Designing an antibody Fv against ribosomal protein bL21

The site on large ribosomal subunit protein bL21 from Mycoplasmopsis synoviae poses a problem of mixed chemistry. Its strands and loops set aliphatic and aromatic side chains beside lysines and aspartates, so a binder has to cover greasy surface without stranding the neighboring charges.

Target: MFAIIETGGKQILVKEGDSIYVEKLEGQEKSEVKFDKVLAVNDVFGKPYVTGAVVHGTIEKQGKAKKIVVYRHNPKSTHKRKLGHRQPYTLVKITKIKGK

Starting Fv: VH: EVQLLESGGGLVQPGGSLRLSCAASGFTIDDYDMSWVRQAPGKGLEWVSSIIGGADFTYYADSVKGRFTISRDNSKNTLYLQMNSLRAEDTAVYYCARIDHFTRDLDFTEPVWGQGTTVTVSS VL: QAVLTQPASLSASPGASASLTCTLRSGISVRDDLIYWYQQKPGSPPQYLLRYFSNLIKQQGSGVPSRFSGSKDASANAGILLISGLQSEDEADYYCMIGRNNAEVFGGGTKLTVL

Folding the sequences together gives this model.
Amino acid sequence: MFAIIETGGKQILVKEGDSIYVEKLEGQEKSEVKFDKVLAVNDVFGKPYVTGAVVHGTIEKQGKAKKIVVYRHNPKSTHKRKLGHRQPYTLVKITKIKGK
Amino acid sequence: EVQLLESGGGLVQPGGSLRLSCAASGFTIDDYDMSWVRQAPGKGLEWVSSIIGGADFTYYADSVKGRFTISRDNSKNTLYLQMNSLRAEDTAVYYCARIDHFTRDLDFTEPVWGQGTTVTVSS
Amino acid sequence: QAVLTQPASLSASPGASASLTCTLRSGISVRDDLIYWYQQKPGSPPQYLLRYFSNLIKQQGSGVPSRFSGSKDASANAGILLISGLQSEDEADYYCMIGRNNAEVFGGGTKLTVL
């Protein structure tokens, strides 16, 4: 059984037992998480989400990505880009995919 | 143009050490999962180690765990494999590869392989 | 009990088709895996050919001829690399790969001979 989930602005192909990166989620290591923005489960596609579908996972690791220089342009602002920003991330092991 | 170029291979005695380097051009290595894959003479491909893009997570094959260390230097856009306590069984061509299988984003990034560097462990 | 099993060799005539199989171990369903394929010629590094999950989720490598295609045979629990219109330059070793348990898992490779 596989699913396509949407998290952090990305579409991610998942199956039970795999570990995936996502943008930072709340919770400690070994905490359970769920993804309810499910675009597809097997051959069932949502419009845009499959109603009642959920993907469960367990947080394996919480951490910070390497530092990134974040650059922002705003035509109505003189504020310059912020230097030295780490992107948060969560490594999640996919434990269960529930269809409708 | 995306390229990977390995170096640092050579002849070494059992128990010795080598550090392999992989210089990347055409992309930023910290943005992608990077791997070392080896091929013993006349044998198939064997995964050795991976480092996850943008993270400090590393993974190793059981055969090299505790002896090999994967790392990267983002200022040099270079991947490394520190190989310690080398054995005859480690004799192989070592490939650097960009294989983005930990990030299963449907915006698929094409795998890229380097040319390889040869490590020979012999008395 | 290898995770991925490929036949060691396969022969086919120029102009014919070759069907290269990559069979997953019992307990692992090919339906759920993204299958990568690589070509390796003697003395050269592997080169990416394609990856296949389904007809909707797949990728052809840049510059890889359309006569190379991926599929799956669910009854055999296998990924398939099909090479149609075989040319002498297609003589090479072919490896399948999947990502599993934070590792890359390769098949043993198939040596394709074009006679």

All structures and outcomes here are model predictions, untested by experiment. Numbering is sequential along each chain. Binder residues are marked heavy or light, and unmarked residues belong to the target. Each trial is compared with the parent, the best design so far, which changes only where stated.

Trial 1. Heavy L106F enlarges a CDR-H3 leucine that lies against target I4 and Q11 and pairs with the Q11 backbone. The mutation is predicted to be severely damaging. No reliable pose emerges, but the ring may be too bulky for the backbones to stay paired.

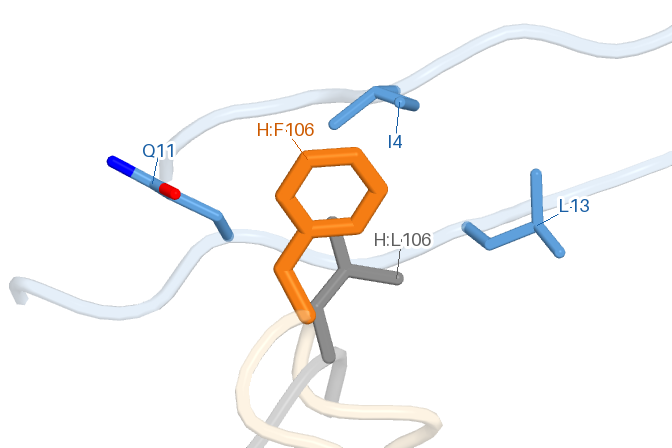
Heavy L106F beside target I4, Q11 and L13, with the old side chain gray, the new one orange and target residues blue. Only one of the repeated predictions is pictured each time, with dashes for its possible hydrogen bonds; the discussion ignores those that don't recur across predictions.

Trial 2. Heavy G54Y, heavy R104Y and light G99E come together. The heavy glycine grazes K66 and Y89, and the light one K15. The arginine rests on L13, bonds to its backbone and forms a salt bridge with D18, close to the like charge of K15. A large predicted loss follows. With no credible complex to inspect, the cause cannot be assigned.

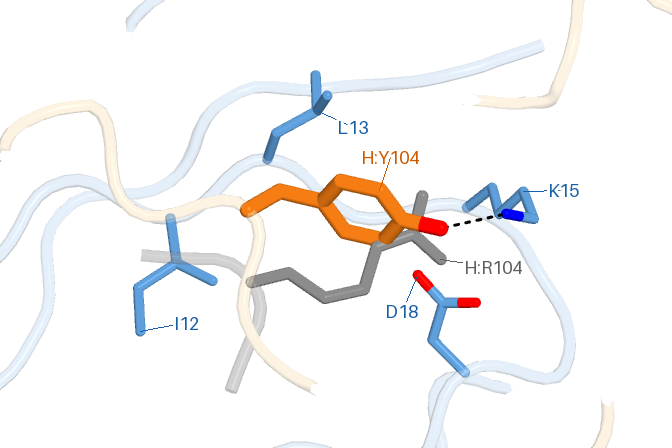
Heavy R104Y with target I12, L13, K15 and D18.

Trial 3. Light D32S shortens a CDR-L1 aspartate that contacts M1 and hydrogen-bonds to its backbone. It is predicted to be tolerated, with no net gain. Serine instead touches K15 and makes a backbone-mediated hydrogen bond with it, plausibly trading one polar contact for another.

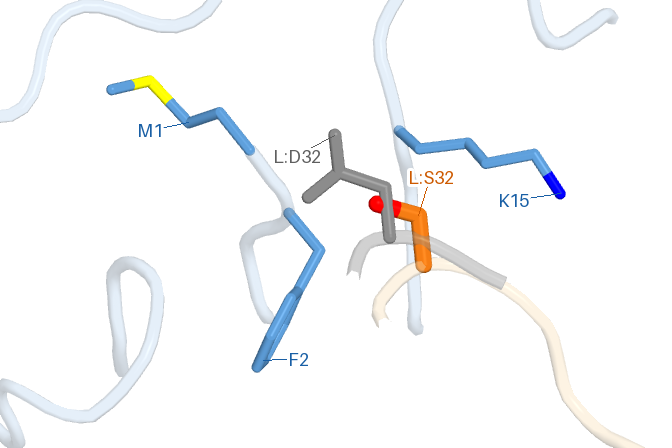
Light D32S with target M1, F2 and K15.

Trial 4. Light N102L replaces a CDR-L3 asparagine that only brushes S19. Predicted affinity increases, and this design becomes the parent. The leucine has no stable target contact, but heavy Y59 now packs against Y21 and hydrogen-bonds to it. The benefit appears indirect, perhaps through how the loops sit.

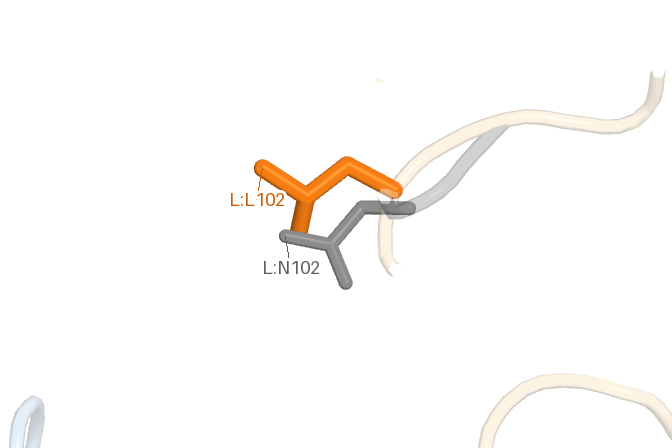
Light N102L, with the old binder overlaid on the new pose and no target residue near enough to draw.

Trial 5. Heavy D56E, heavy Y59F and light L56F alter, respectively, a marginal contact with K66, the hydrogen-bonding partner of Y21 and a leucine against F45. The set is expected to hurt. Glutamate gains a salt bridge with K66, but heavy F59 lacks the hydroxyl that bonded to Y21, and light F56 leaves F45. Those losses probably outweigh the new ion pair.

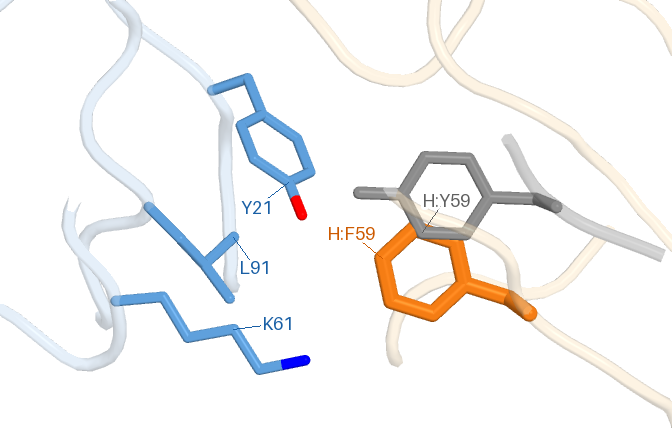
Heavy Y59F with target Y21, K61 and L91.

Trial 6. Heavy G54Y and heavy F102L change residues that skim R86 and Y89, and I20 and Y21, respectively, while light F53L trims a ring lying on F2 and L13. Predicted affinity is essentially unchanged. The light leucine keeps the ring's partners, and in a shifted pose heavy Y54 meets K10. Heavy T103 gains backbone pairing with Q11 as heavy R104 loses it with L13, suggesting an even exchange.

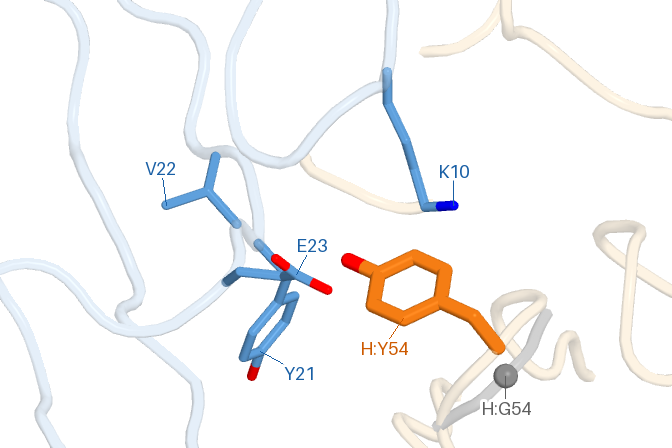
Heavy G54Y with target K10, Y21, V22 and E23, the old binder overlaid on the new pose.

Trial 7. Heavy G53Y, heavy F102S and light I57W replace a glycine whose backbone bonds to Y89, a ring at the edge of I20 and Y21, and an isoleucine on I4. The combination is predicted to be neutral. Tyrosine reaches K10, L83 and R86, serine pairs with the Y21 backbone, and tryptophan spans I4 and F45. The contacts do not explain why these additions bring no benefit.

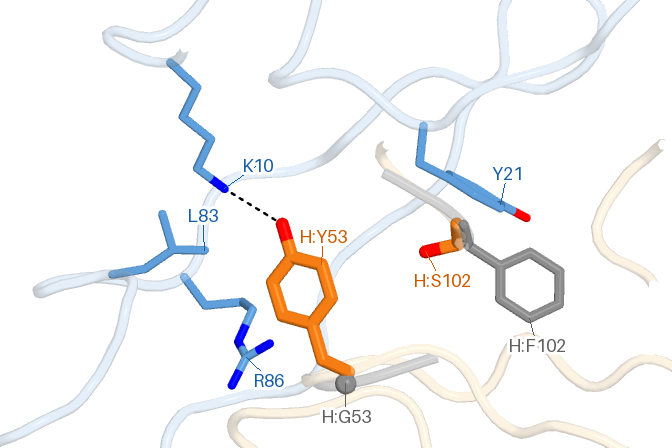
Heavy G53Y and heavy F102S with target K10, Y21, L83 and R86, the old binder overlaid on the new pose.

Trial 8. Heavy F102K puts a charge at the fringe of I20 and Y21, while light L56I and light I57L change the branching of side chains on F45 and I4. This variant is predicted to bind more weakly. The pose moves, the lysine finds no firm partner, and both light residues draw back from the target. Side-chain shape may matter on this hydrophobic patch.

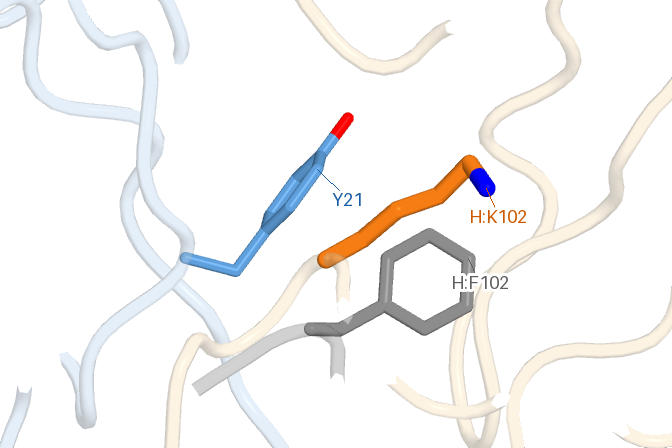
Heavy F102K with target Y21.

Trial 9. Heavy R104Y, now alone, replaces the arginine that engages L13 and D18. The result is a predicted loss. Tyrosine preserves the packing and backbone bond with L13 but cannot form the salt bridge to D18. That bridge seems worth more than relief from the nearby charge of K15.

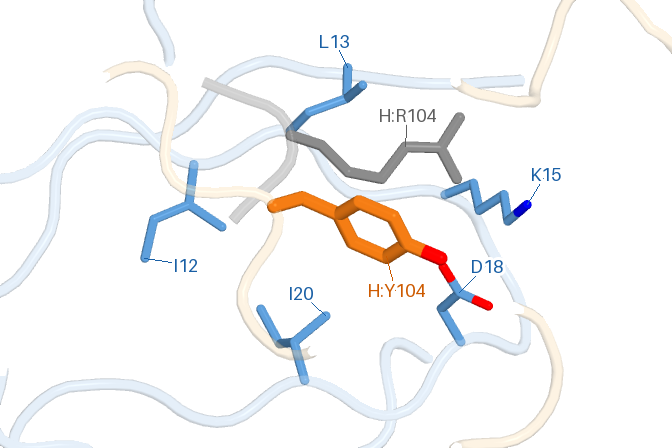
Heavy R104Y with target I12, L13, K15, D18 and I20.

Trial 10. Heavy G54Y fills out the glycine near R86 and Y89, light D33E lengthens the acid paired with K15, and light L102N reverts a leucine with no steady partner. Predicted affinity decreases. Glutamate keeps the bridge, asparagine bonds to S19 and tyrosine settles on Y21 and A65. However, the pose shifts, heavy I52 and heavy F57 leave Y21, and heavy Y59 loses its bond there. Disrupting that cluster is a likely cost.

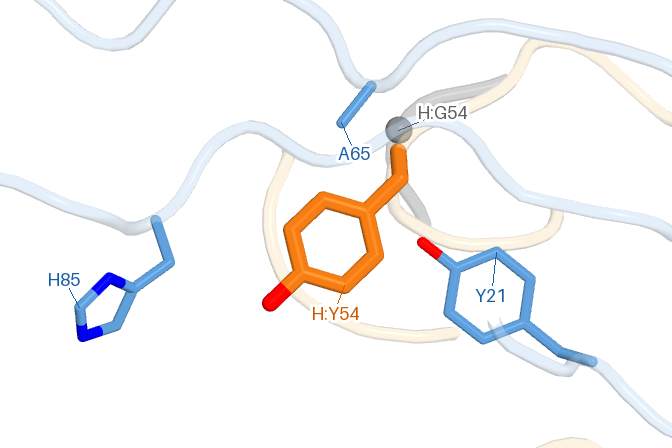
Heavy G54Y with target Y21, A65 and H85, the old binder overlaid on the new pose.

Trial 11. Heavy G54Y, at the same glycine, joins heavy Y59W and light D32Q, which replace the hydrogen-bond partners of Y21 and M1. The set is expected to hurt slightly. In an altered pose, heavy Y54 lies against K82, H85 and Y89, while tryptophan hardly reaches Y21 and glutamine touches M1 without bonding. New packing may partly offset the missing hydrogen bonds.

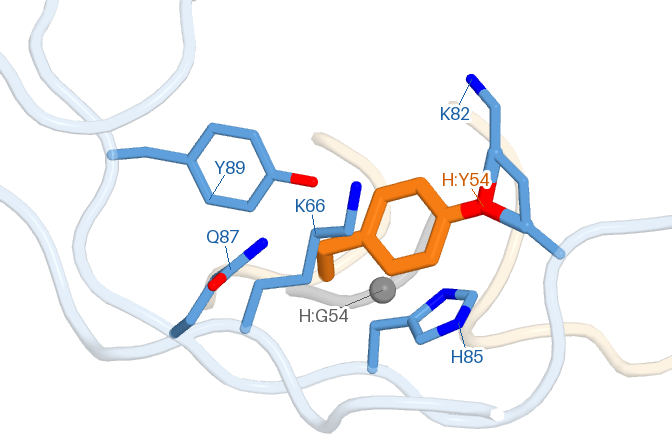
Heavy G54Y with target K66, K82, H85, Q87 and Y89.

Trial 12. Heavy Y59V removes the ring on Y21, heavy L106K replaces the leucine on I4 and Q11, and light D32W adds bulk beside M1 and K15. Predicted affinity falls sharply, and the binder cannot be placed with confidence. A charge against I4 is a reasonable suspect, given the sensitivity seen in trial 1, but its effect is not isolated.

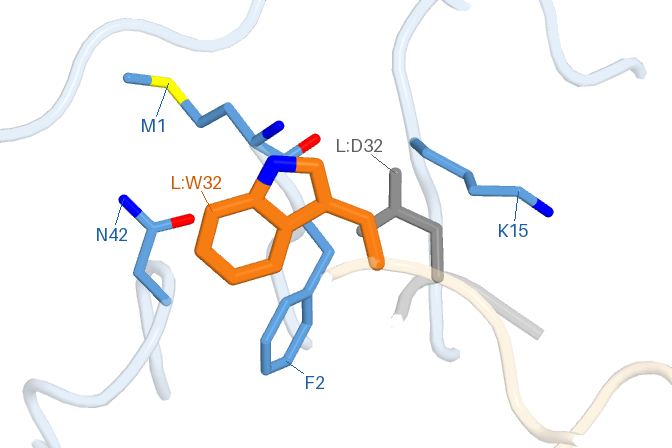
Light D32W with target M1, F2, K15 and N42.

Trial 13. Heavy Y59M, heavy R104I and light D33W put hydrophobic residues in place of the polar partners of Y21, D18 and K15. The design is predicted to bind far more weakly. There is no dependable pose, though none of these side chains can form a salt bridge, which may contribute.

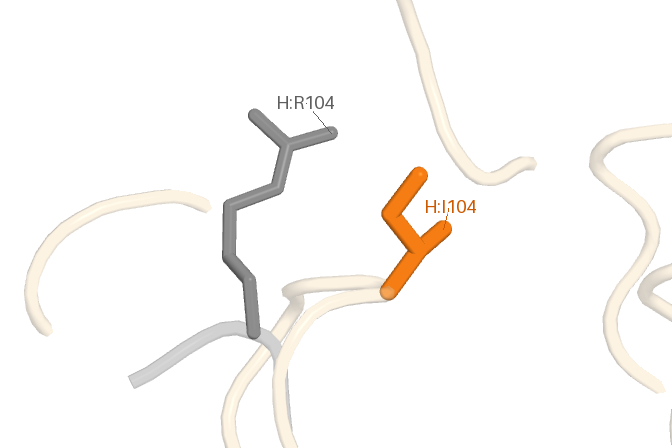
Heavy R104I, with the old binder overlaid on the new pose and no target residue near enough to draw.

Trial 14. Light D32V changes the acid on M1 and K15, light I57M the isoleucine on I4, and light N101H a residue without a lasting contact. Together they are predicted to be strongly damaging. The modelled complex is too uncertain to show why, and since serine is tolerated at light 32, loss of that charge alone is an unlikely explanation.

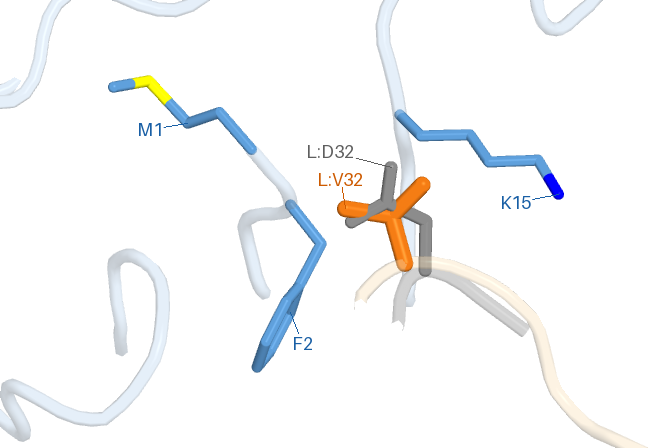
Light D32V with target M1, F2 and K15.

Trial 15. Heavy G53P replaces the glycine bonded to Y89, heavy D105T an aspartate resting against K10, and light F53L the ring on F2 and L13. The combination is predicted to be advantageous and becomes the parent. Proline only grazes Y89, while threonine and leucine keep their predecessors' partners. Light L34 now meets L13, light S54 hydrogen-bonds to D43, and light L56 also contacts D43. Closer seating of the light chain may explain the gain, though no single mutation can be credited.

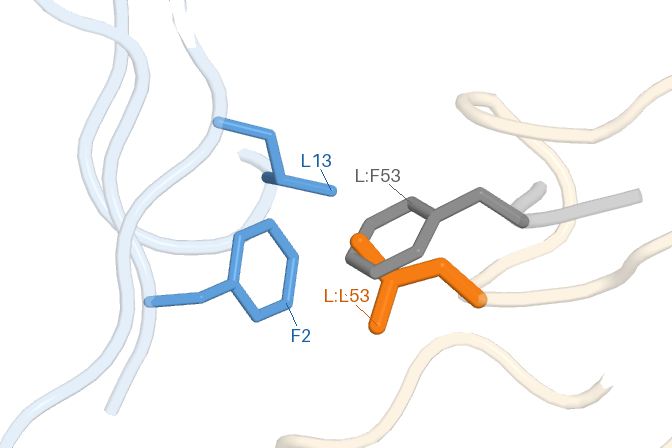
Light F53L with target F2 and L13.

Trial 16. Heavy G54Y changes a glycine now clear of the target, heavy A55S an alanine on K66, and light D33E the acid bridging to K15. There is a slight predicted gain, and all three pass into the parent. Tyrosine covers Q87 and Y89, serine lets go of K66, and glutamate adds packing to its bridge, while the light G99 backbone also bonds to K15. Heavy Y54 lands differently in earlier trials, so its value probably depends on context.

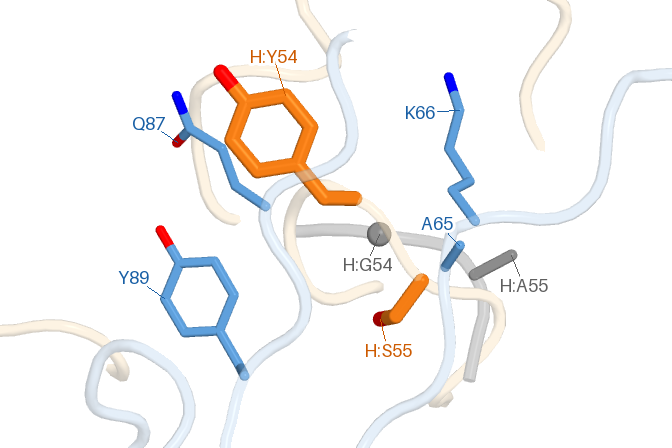
Heavy G54Y and heavy A55S with target A65, K66, Q87 and Y89.

Trial 17. Heavy D30H alters a residue with no settled contact, light R31D one that skims F2, and light L56Y a leucine on D43 and F45. Predicted affinity holds about level. Tyrosine retains the leucine's partners and the other two remain peripheral, which probably explains why the charge changes matter little.

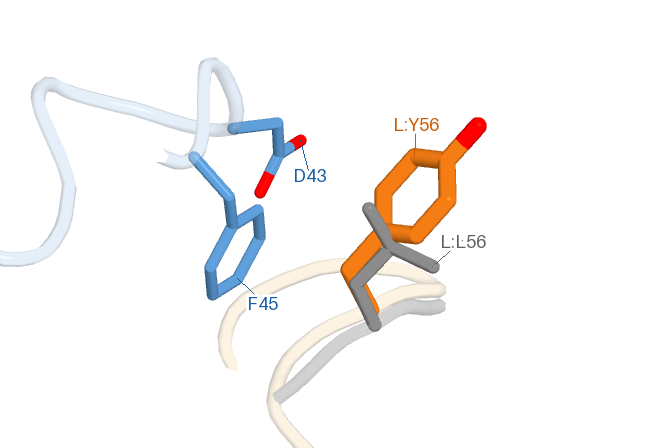
Light L56Y with target D43 and F45.

Trial 18. Heavy T105E places an acid against K10, while light E33D and light L53F restore the starting residues at K15 and at F2 and L13. The set is predicted to be damaging. Glutamate forms a salt bridge with K10 and the reverted residues keep their partners, but the pose shifts, separating heavy F57 from Y21 and breaking the bond from light S54 to D43. As in trial 5, an added ion pair seems not to cover losses elsewhere.

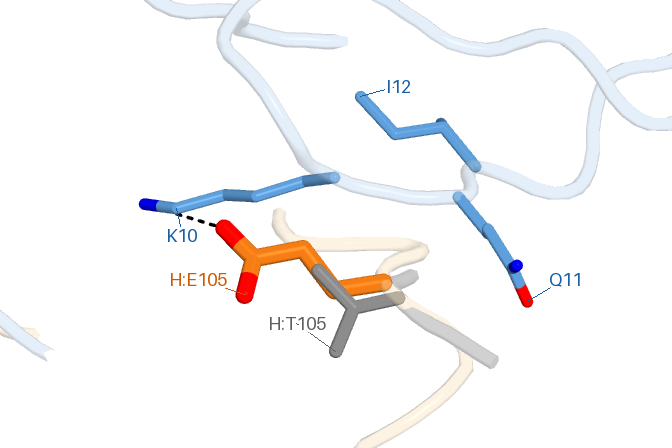
Heavy T105E with target K10, Q11 and I12.

Trial 19. Light I57H replaces an isoleucine that now lies against F2 and F45. It is expected to hurt. Histidine contacts I4 instead, and light S54 and light L56 lose their hold on D43. A polar ring probably suits this phenylalanine patch less well than an aliphatic side chain.

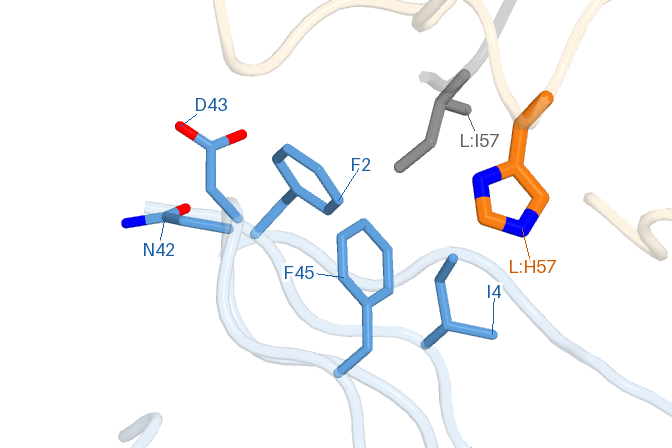
Light I57H with target F2, I4, N42, D43 and F45.

The best design is the one from trial 16, carrying heavy G53P, G54Y, A55S and D105T with light D33E, F53L and N102L. It is predicted to bind far more tightly than the start, although confidence in its modelled interface is only moderate.

Final Fv: VH: EVQLLESGGGLVQPGGSLRLSCAASGFTIDDYDMSWVRQAPGKGLEWVSSIIPYSDFTYYADSVKGRFTISRDNSKNTLYLQMNSLRAEDTAVYYCARIDHFTRTLDFTEPVWGQGTTVTVSS VL: QAVLTQPASLSASPGASASLTCTLRSGISVRDELIYWYQQKPGSPPQYLLRYLSNLIKQQGSGVPSRFSGSKDASANAGILLISGLQSEDEADYYCMIGRNLAEVFGGGTKLTVL

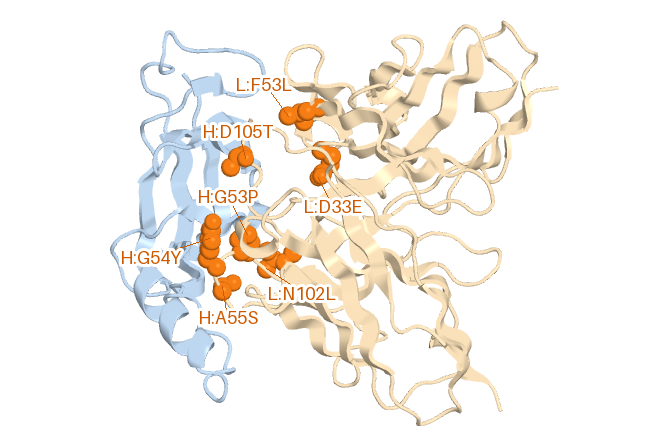
The whole final complex, with the target pale blue, the binder pale orange and side chains that differ from the start as orange spheres.

The predictions favor a binder whose CDR-H3 pairs with the target backbone at Q11 and L13, with leucine at heavy 106 against I4 and arginine at heavy 104 facing D18. Single mutations support both choices, as well as isoleucine at light 57 on F2 and F45 and leucine at light 102, which in the final model reaches S19 and L91.

Evidence from combined mutations is less direct. It favors surrounding Y21 with heavy I52, heavy F57 and a hydrogen-bonding heavy Y59, keeping an acid at light 33 for K15, and holding CDR-L2 against F2, L13, D43 and F45. Heavy P53, heavy T105 and light L53 are favored as a group, and in that setting tyrosine fits at heavy 54. Light 32 accepts serine, and light 56 appears to accept tyrosine. The models argue against an aromatic ring or, less certainly, a charge at heavy 106, against histidine at light 57, and against adding salt bridges at the expense of the contacts around Y21.